# Designing a minibinder against an N-acetyltransferase domain

The target is an N-acetyltransferase domain-containing protein, and the binder is a 74-residue minibinder with three helices. All complexes described here are computer models, so both the structures and the binding outcomes are predictions rather than measurements.

Target sequence: MTVAVRRSWAKDLDAATLYELLKLRVEVFVVEQACPYPELDGRDLLAETRHFWLEQPDGTVIATLRLMEEHAGGEKAFRIGRVCTQRAARGQGHTTRLMQAALADVGDHACRINAQTYLVDMYANHGFVVDGAEFLEDGIPHVPMMRPAAPILAEKP

Starting binder sequence: MRELARRAIELYEENGYLEKNEDGTYRFVGEEQIAALRNFLSRYLGISITRVFTLEELIEILSKFFKYLKENFQ

Folding the sequences together gives this model.
Amino acid sequence: MTVAVRRSWAKDLDAATLYELLKLRVEVFVVEQACPYPELDGRDLLAETRHFWLEQPDGTVIATLRLMEEHAGGEKAFRIGRVCTQRAARGQGHTTRLMQAALADVGDHACRINAQTYLVDMYANHGFVVDGAEFLEDGIPHVPMMRPAAPILAEKP
Amino acid sequence: MRELARRAIELYEENGYLEKNEDGTYRFVGEEQIAALRNFLSRYLGISITRVFTLEELIEILSKFFKYLKENFQ
Repeated sequence: MTVAVRRSWAKDLDAATLYELLKLRVEVFVVEQACPYPELDGRDLLAETRHFWLEQPDGTVIATLRLMEEHAGGEKAFRIGRVCTQRAARGQGHTTRLMQAALADVGDHACRINAQTYLVDMYANHGFVVDGAEFLEDGIPHVPMMRPAAPILAEKP
Repeated sequence: MRELARRAIELYEENGYLEKNEDGTYRFVGEEQIAALRNFLSRYLGISITRVFTLEELIEILSKFFKYLKENFQ
């Protein structure tokens, strides 16, 4: 069974695909996790938002993540969020495939994620390091993590 | 998982979501801010979040909660 990696700017998504991405997110975060928070936060359709997903041959979306651009101090950086996998498809490396695709778009820029603390090792395998104090979101511990921008070659003395 | 659970207990106390009783047991406060944990305890363990917990009980239930989250969201 072949699973395809898909990528789209928010402005290029058709309504049916967007619906399926959001349906999966609601099913995982709201229904399964019972997190009563606004899952649709107004950022899914921003011009600089990208959506990544895995699609079965029949069109079923089984995993997704959202990649956003951020500007701090005038420097372009990225944020990954809304990482989730359909329950029946977990444990098969799908998150790794999505992360690799998103990080190819990130390139040499810094990338941030607010990681649930039980997933820190998984993000560390993608080059993220802890970058702040732990905090609670919806009663679940999180920690800020950052994948540093690629180093600029220093002048030799 | 047990180290993550111990750290989470500290974090809950720091944020005012968990209080320690005089006898050394614990109770959760403001359960609406911890709805995911409340749902997990009720649905999967048959435990009310409004009961009083010993430290070891908290470590065990939070360890199970984080294992559940990790297994269901990768």

The site includes a target strand and loop running from Glu134 to Pro141, a helical patch around Tyr118, and the segment from Val31 to Pro36. The binder's first helix lies against the strand and Tyr118, its second approaches target Ala34, and its third meets Tyr118, Ile140 and Pro141. Its tail reaches target Arg90 and Gly91.

Every mutation is in the binder. Each variant is compared with the parent sequence, meaning the best design up to that point.

## Leu69Gly

Leu69Gly seems, in the model, to leave affinity intact. In the third helix, Leu69 packs against target Tyr118 and Ile140. Glycine only grazes Tyr118, and binder Lys70 also loses contact with that ring. The leucine's packing apparently contributes little. The parent sequence is retained.

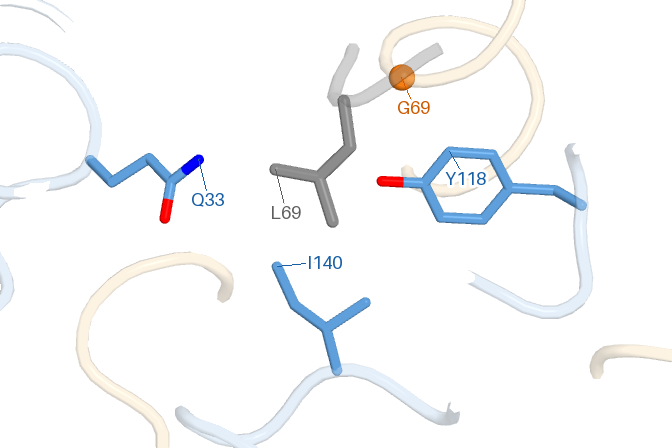
Leu69Gly beside target Gln33, Tyr118 and Ile140, with the old side chain in gray, the new one in orange and target residues in blue. Each close-up shows one of several predicted models, with close polar atoms joined by dashes; the text counts only contacts that most of the models share.

## Leu11His

Predicted binding after Leu11His is essentially unchanged. Leu11, in the first helix, rests on target Glu134, Phe135, Leu136 and Pro141. Histidine keeps Glu134 and Leu136 and forms a hydrogen bond to the glutamate, while binder Met1 gains contact with target Tyr118. These additions may offset the lost packing. The parent sequence stays.

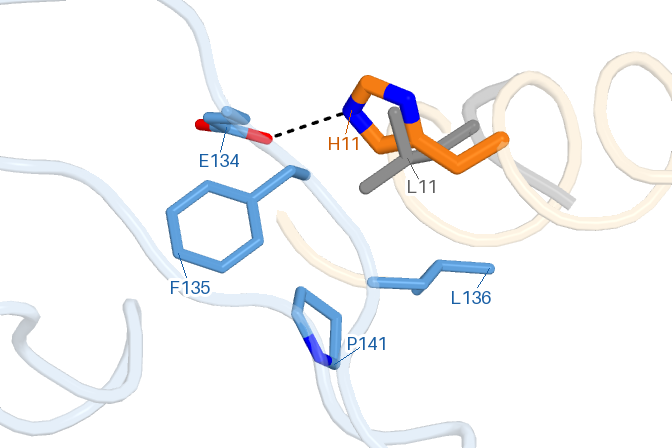
Leu11His with target Glu134, Phe135, Leu136 and Pro141.

## Leu69Asp

When Leu69Asp is introduced, the complex is predicted to be weaker. Aspartate hydrogen-bonds to target Tyr118 and still touches Ile140, but binder Phe66 loses its packing on Tyr118, and small gains elsewhere do not compensate. Since glycine is tolerated, the likely problem is the cost of stripping water from a charged group in nonpolar surroundings. The mutation is discarded.

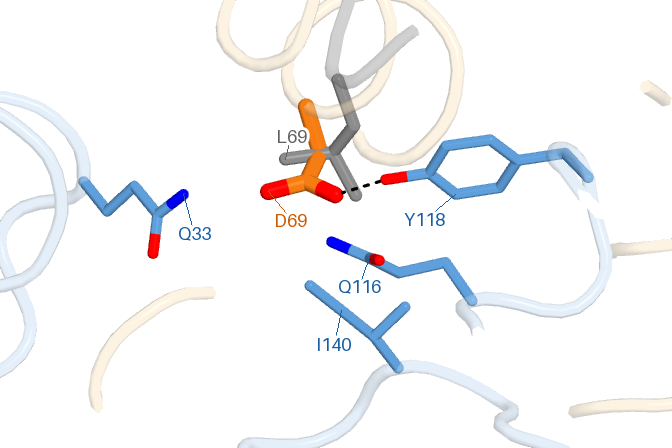
Leu69Asp with target Gln33, Gln116, Tyr118 and Ile140.

## Leu11Val/Leu69Phe

Leu11Val/Leu69Phe greatly weakens predicted binding, and the variant is dropped. The model cannot place the binder reliably, so there are no new contacts to read. Valine may be too short for the target strand, or phenylalanine too bulky beside target Tyr118 and Ile140, but the effects cannot be separated.

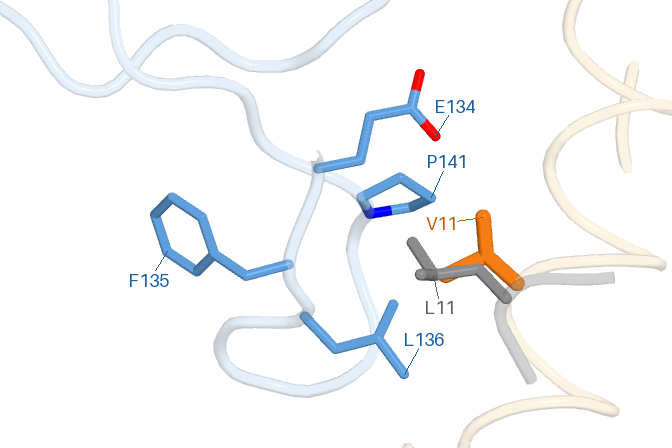
Leu11Val with target Glu134, Phe135, Leu136 and Pro141.

## Gln74Phe

Relative to the parent sequence, Gln74Phe is expected to bind better. The terminal glutamine makes a backbone hydrogen bond with target Gly91 and packs on Leu119. Phenylalanine preserves both and also reaches target Met122. An aromatic ring plausibly covers these two hydrophobic side chains better than a polar amide does. This variant becomes the parent sequence.

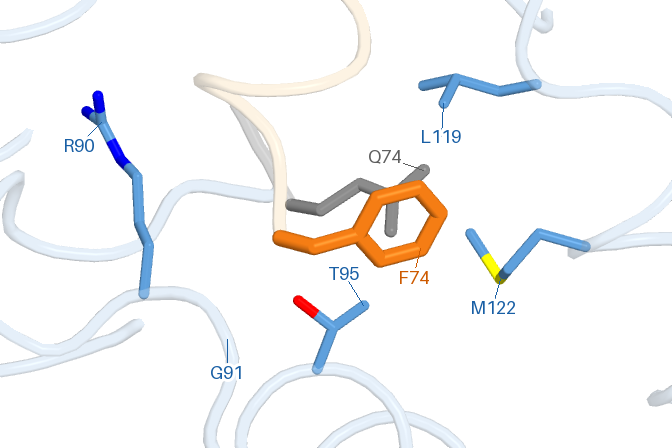
Gln74Phe with target Arg90, Gly91, Thr95, Leu119 and Met122.

## Tyr12Met/Lys70Thr

Tyr12Met/Lys70Thr seems to diminish modeled affinity sharply. In the parent sequence, Tyr12 packs on target Leu136 and Gly139 and hydrogen-bonds to the Gly139 backbone, while Lys70 lies against target Tyr118. Methionine lacks the hydroxyl, and threonine is short and less suited to a helix. Either could matter, but no dependable binding arrangement emerges to examine. Neither is kept.

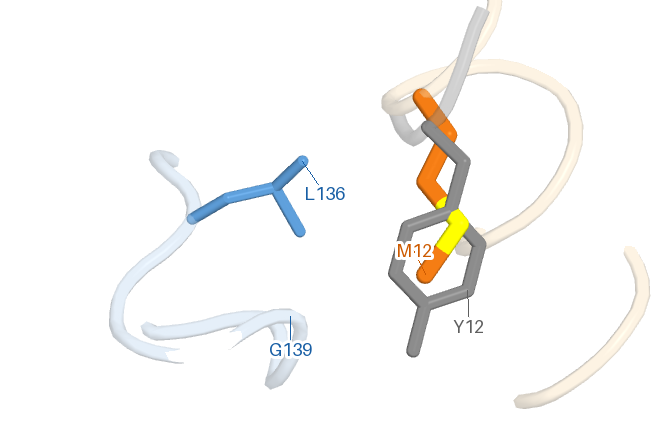
Tyr12Met with target Leu136 and Gly139.

## Ala35Pro

Predicted binding after Ala35Pro is improved. Near the start of the second helix, alanine only brushes target Ala34. Proline packs on target Cys35 and Pro36, and binder Ile34 gains contact with target Gly139. Proline is often well accommodated in a helix's first turn, and here it may both add surface and stiffen the backbone. It joins the parent sequence.

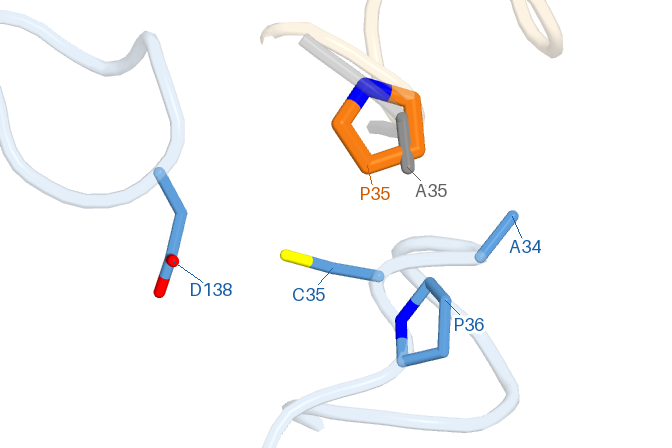
Ala35Pro with target Ala34, Cys35, Pro36 and Asp138.

## Gln33Lys

When Gln33Lys is introduced, the computed complex is about as tight as before. With either side chain, this binder loop position makes only glancing contact with target Asp138 and Gly139. The added positive charge forms no salt bridge with the aspartate and apparently brings no benefit. Glutamine stays.

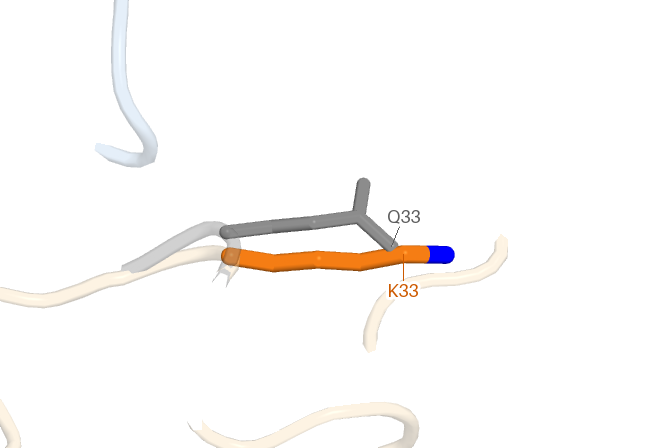
Gln33Lys, with no target residue close enough to be drawn.

## Pro35Ile

Pro35Ile weakens binding in the prediction. Isoleucine retains target Pro36 but loses Cys35. Binder Asn39 gains a hydrogen bond to the backbone of target Ala34, yet binder Leu11, Ile34 and Phe65 each lose a contact. Proline outperforms both alanine and isoleucine, suggesting that its shape or rigidity matters more than hydrophobic bulk. It is retained.

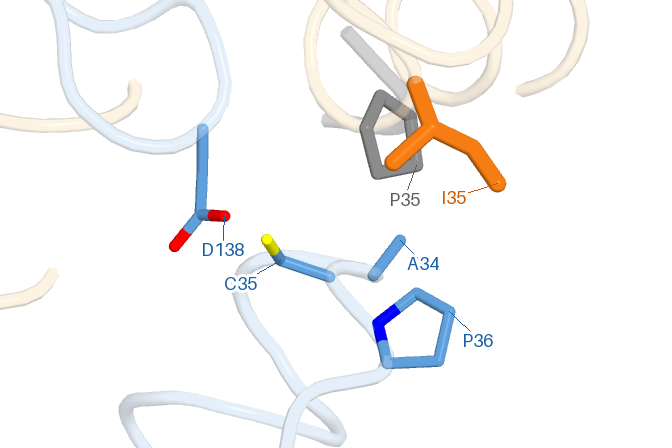
Pro35Ile with target Ala34, Cys35, Pro36 and Asp138.

## Asn39Trp/Phe74Trp

Compared with the parent sequence, Asn39Trp/Phe74Trp is predicted to bind worse. In the second helix, Trp39 contacts only target Ala34, as asparagine does. At the tail, Trp74 packs on target Gly91 and Met122 but leaves Leu119. The larger rings may fit poorly, although neither can be blamed individually. Both are rejected.

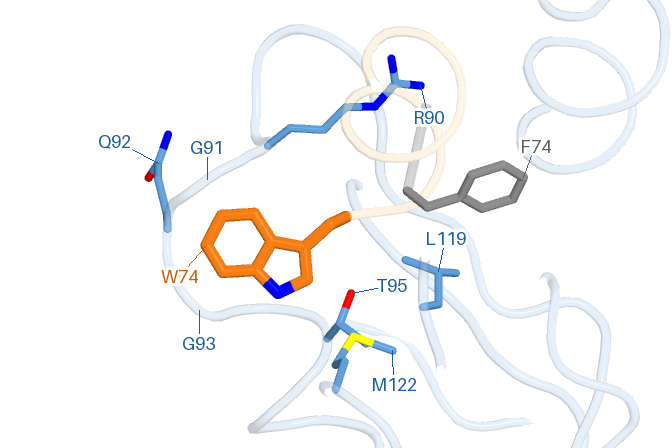
Phe74Trp with target Arg90, Gly91, Gln92, Gly93, Thr95, Leu119 and Met122.

## Leu11Asp

Leu11Asp seems to cause a large drop in computed affinity. Aspartate keeps only the packing on target Leu136 and places a negative charge close to target Glu134. Histidine also gives up Phe135 and Pro141 without penalty, so repulsion from the glutamate is the likelier cause. Leucine remains.

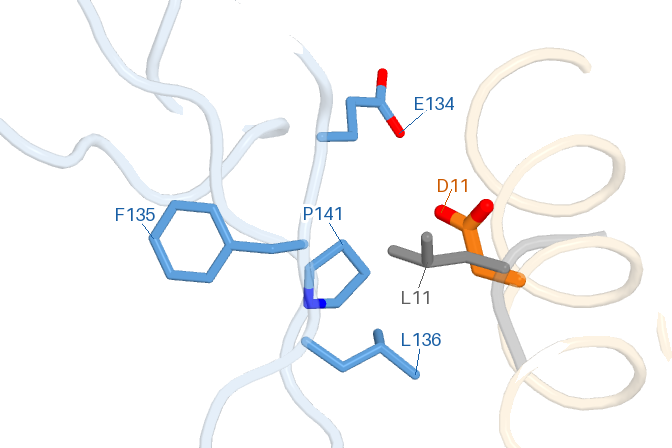
Leu11Asp with target Glu134, Phe135, Leu136 and Pro141.

## Leu4Trp/Tyr17Pro

Modeled binding after Leu4Trp/Tyr17Pro is reduced. In the first helix, Trp4 touches the same target residues as leucine, Thr117 and Tyr118. In the following loop, Pro17 abandons the tyrosine's packing on target Leu136. The third helix's contacts also shift. Losing Tyr17 is a plausible cost, but the tryptophan may contribute too. The pair is discarded.

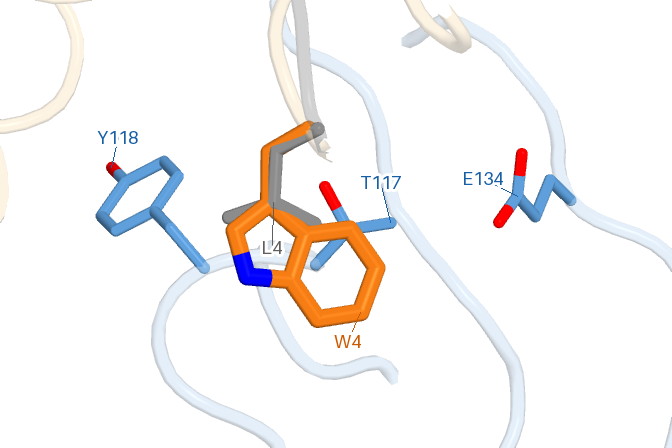
Leu4Trp with target Thr117, Tyr118 and Glu134.

## Leu11Tyr/Tyr68Arg

When Leu11Tyr/Tyr68Arg is introduced, the predicted complex is far weaker, and the binder's placement becomes uncertain. Tyr68, in the third helix, scarcely reaches target Glu32 in the parent sequence, whereas Leu11 is closely engaged with the strand. A large ring at position 11 might crowd that surface, though the arginine cannot be ruled out. The parent sequence stands.

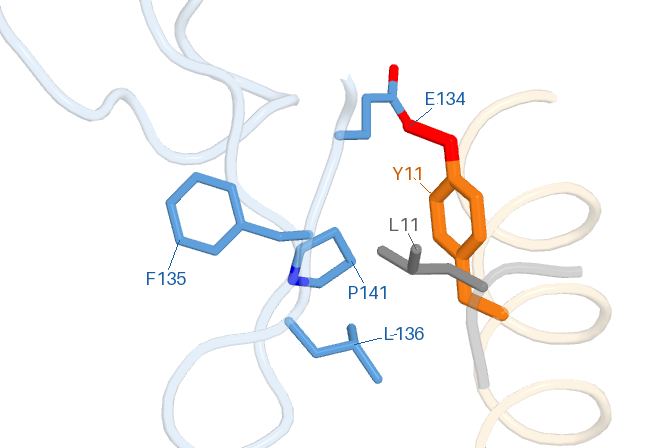
Leu11Tyr with target Glu134, Phe135, Leu136 and Pro141.

## Asn39Arg/Leu69Met

Asn39Arg/Leu69Met is predicted to strengthen binding. Arginine keeps the asparagine's contact with target Ala34 and adds hydrogen bonds to the backbone of target Val31 and Glu32. Its long side chain and multiple donors suit exposed carbonyl groups. Flexible methionine keeps the leucine's contact with target Tyr118 and extends to target Gln33.

Elsewhere, binder Tyr17 gains target Gly139, and binder Phe73 gains target Val83. The credit belongs to the two mutations jointly, and both enter the parent sequence.

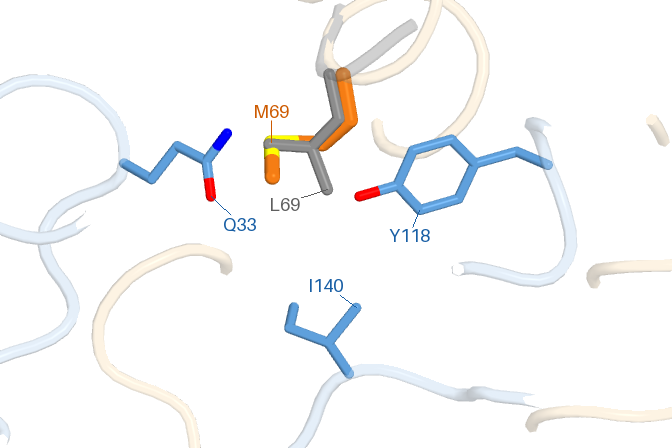
Leu69Met with target Gln33, Tyr118 and Ile140.

## Leu4Gln/Phe65Met

Relative to the parent sequence, Leu4Gln/Phe65Met is expected to bind much worse. Glutamine keeps target Tyr118 but loses Thr117. In the third helix, Met65 hardly reaches target Ile140, on which the phenylalanine rests. Binder Tyr17 and Met69 each lose a contact as well. Thinner hydrophobic packing in two helices may explain the decline, and neither mutation is kept.

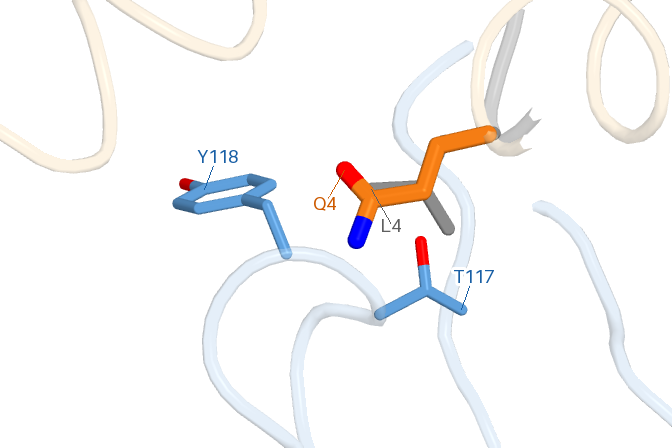
Leu4Gln with target Thr117 and Tyr118.

## Leu11Phe

Leu11Phe seems to lower predicted affinity. Phenylalanine still packs on target Glu134, Phe135 and Leu136 but misses Pro141. That loss alone is a poor explanation, because histidine loses the same contact. The larger ring may fit awkwardly while offering no compensating hydrogen bond. Leucine is retained.

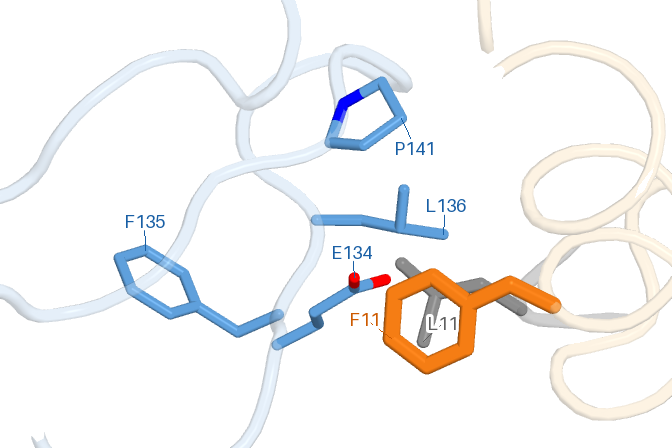
Leu11Phe with target Glu134, Phe135, Leu136 and Pro141.

## Arg39Trp/Met69Tyr

Computed binding after Arg39Trp/Met69Tyr is greatly reduced. Tryptophan keeps target Ala34 but forfeits the hydrogen bonds to the Val31 and Glu32 backbone. Tyrosine preserves the methionine's contacts and adds a hydrogen bond to the backbone of target Gln33, yet binder Leu4, Leu11 and Lys70 each lose a contact. Both the missing arginine and displacement by bulky rings could contribute. The variant is set aside.

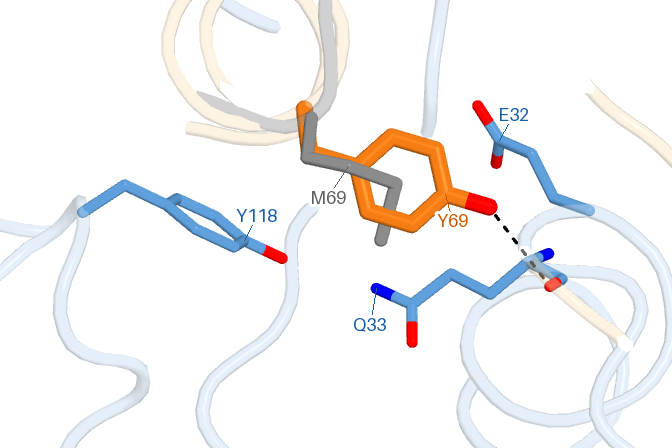
Met69Tyr with target Glu32, Gln33 and Tyr118.

## Phe66Ile

When Phe66Ile is introduced, the modeled complex is much weaker. Phe66, in the third helix, bridges target Tyr118 and Pro141, whereas isoleucine reaches only Tyr118. Binder Leu4, Tyr17 and Phe65 also lose contacts, although Phe73 gains target Glu32 and Gln33. The flat ring probably helps seat the whole binder in a way that a branched side chain cannot. Phe66 stays.

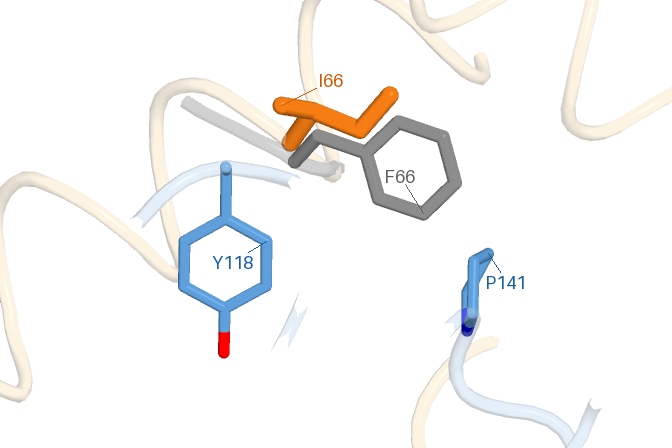
Phe66Ile with target Tyr118 and Pro141.

## The resulting design

The best design carries Ala35Pro/Asn39Arg/Leu69Met/Gln74Phe. It is predicted to bind far better than the starting sequence, and its interface is modeled with confidence.

Final binder sequence: MRELARRAIELYEENGYLEKNEDGTYRFVGEEQIPALRRFLSRYLGISITRVFTLEELIEILSKFFKYMKENFF

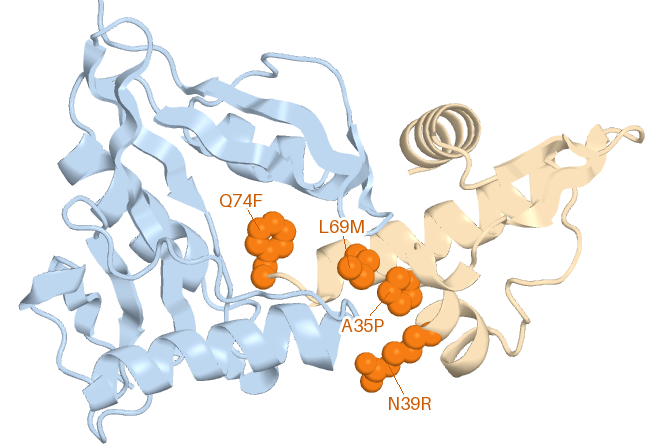
The whole final complex, with the target in pale blue, the binder in pale orange and side chains that differ from the start as orange spheres.

## What the target wants from a binder

The predictions favor closely fitted hydrophobic packing. The clearest requirements are an aromatic ring at binder position 66, spanning target Tyr118 and Pro141, and a medium-sized side chain at position 11 against the target strand. Leucine serves there, and histidine is tolerated. Binder Leu4, Tyr12, Tyr17, Phe65 and Lys70 surround these contacts and are worth preserving, although each is replaced only in paired mutations. Binder Arg7 supplies a salt bridge to target Glu134, but its importance is untested.

Toward the edges, the models favor proline at binder position 35 against target Pro36, and phenylalanine at 74 against target Leu119 and Met122. They also favor the combination of arginine at 39, donating hydrogen bonds to the target backbone, and flexible methionine at 69.

The predictions argue against negative charge at binder positions 11 and 69, phenylalanine at 11, and isoleucine at 35 or 66. Large aromatic residues at 39 and 69 also warrant caution, since they appear only in paired mutations that are predicted to weaken binding.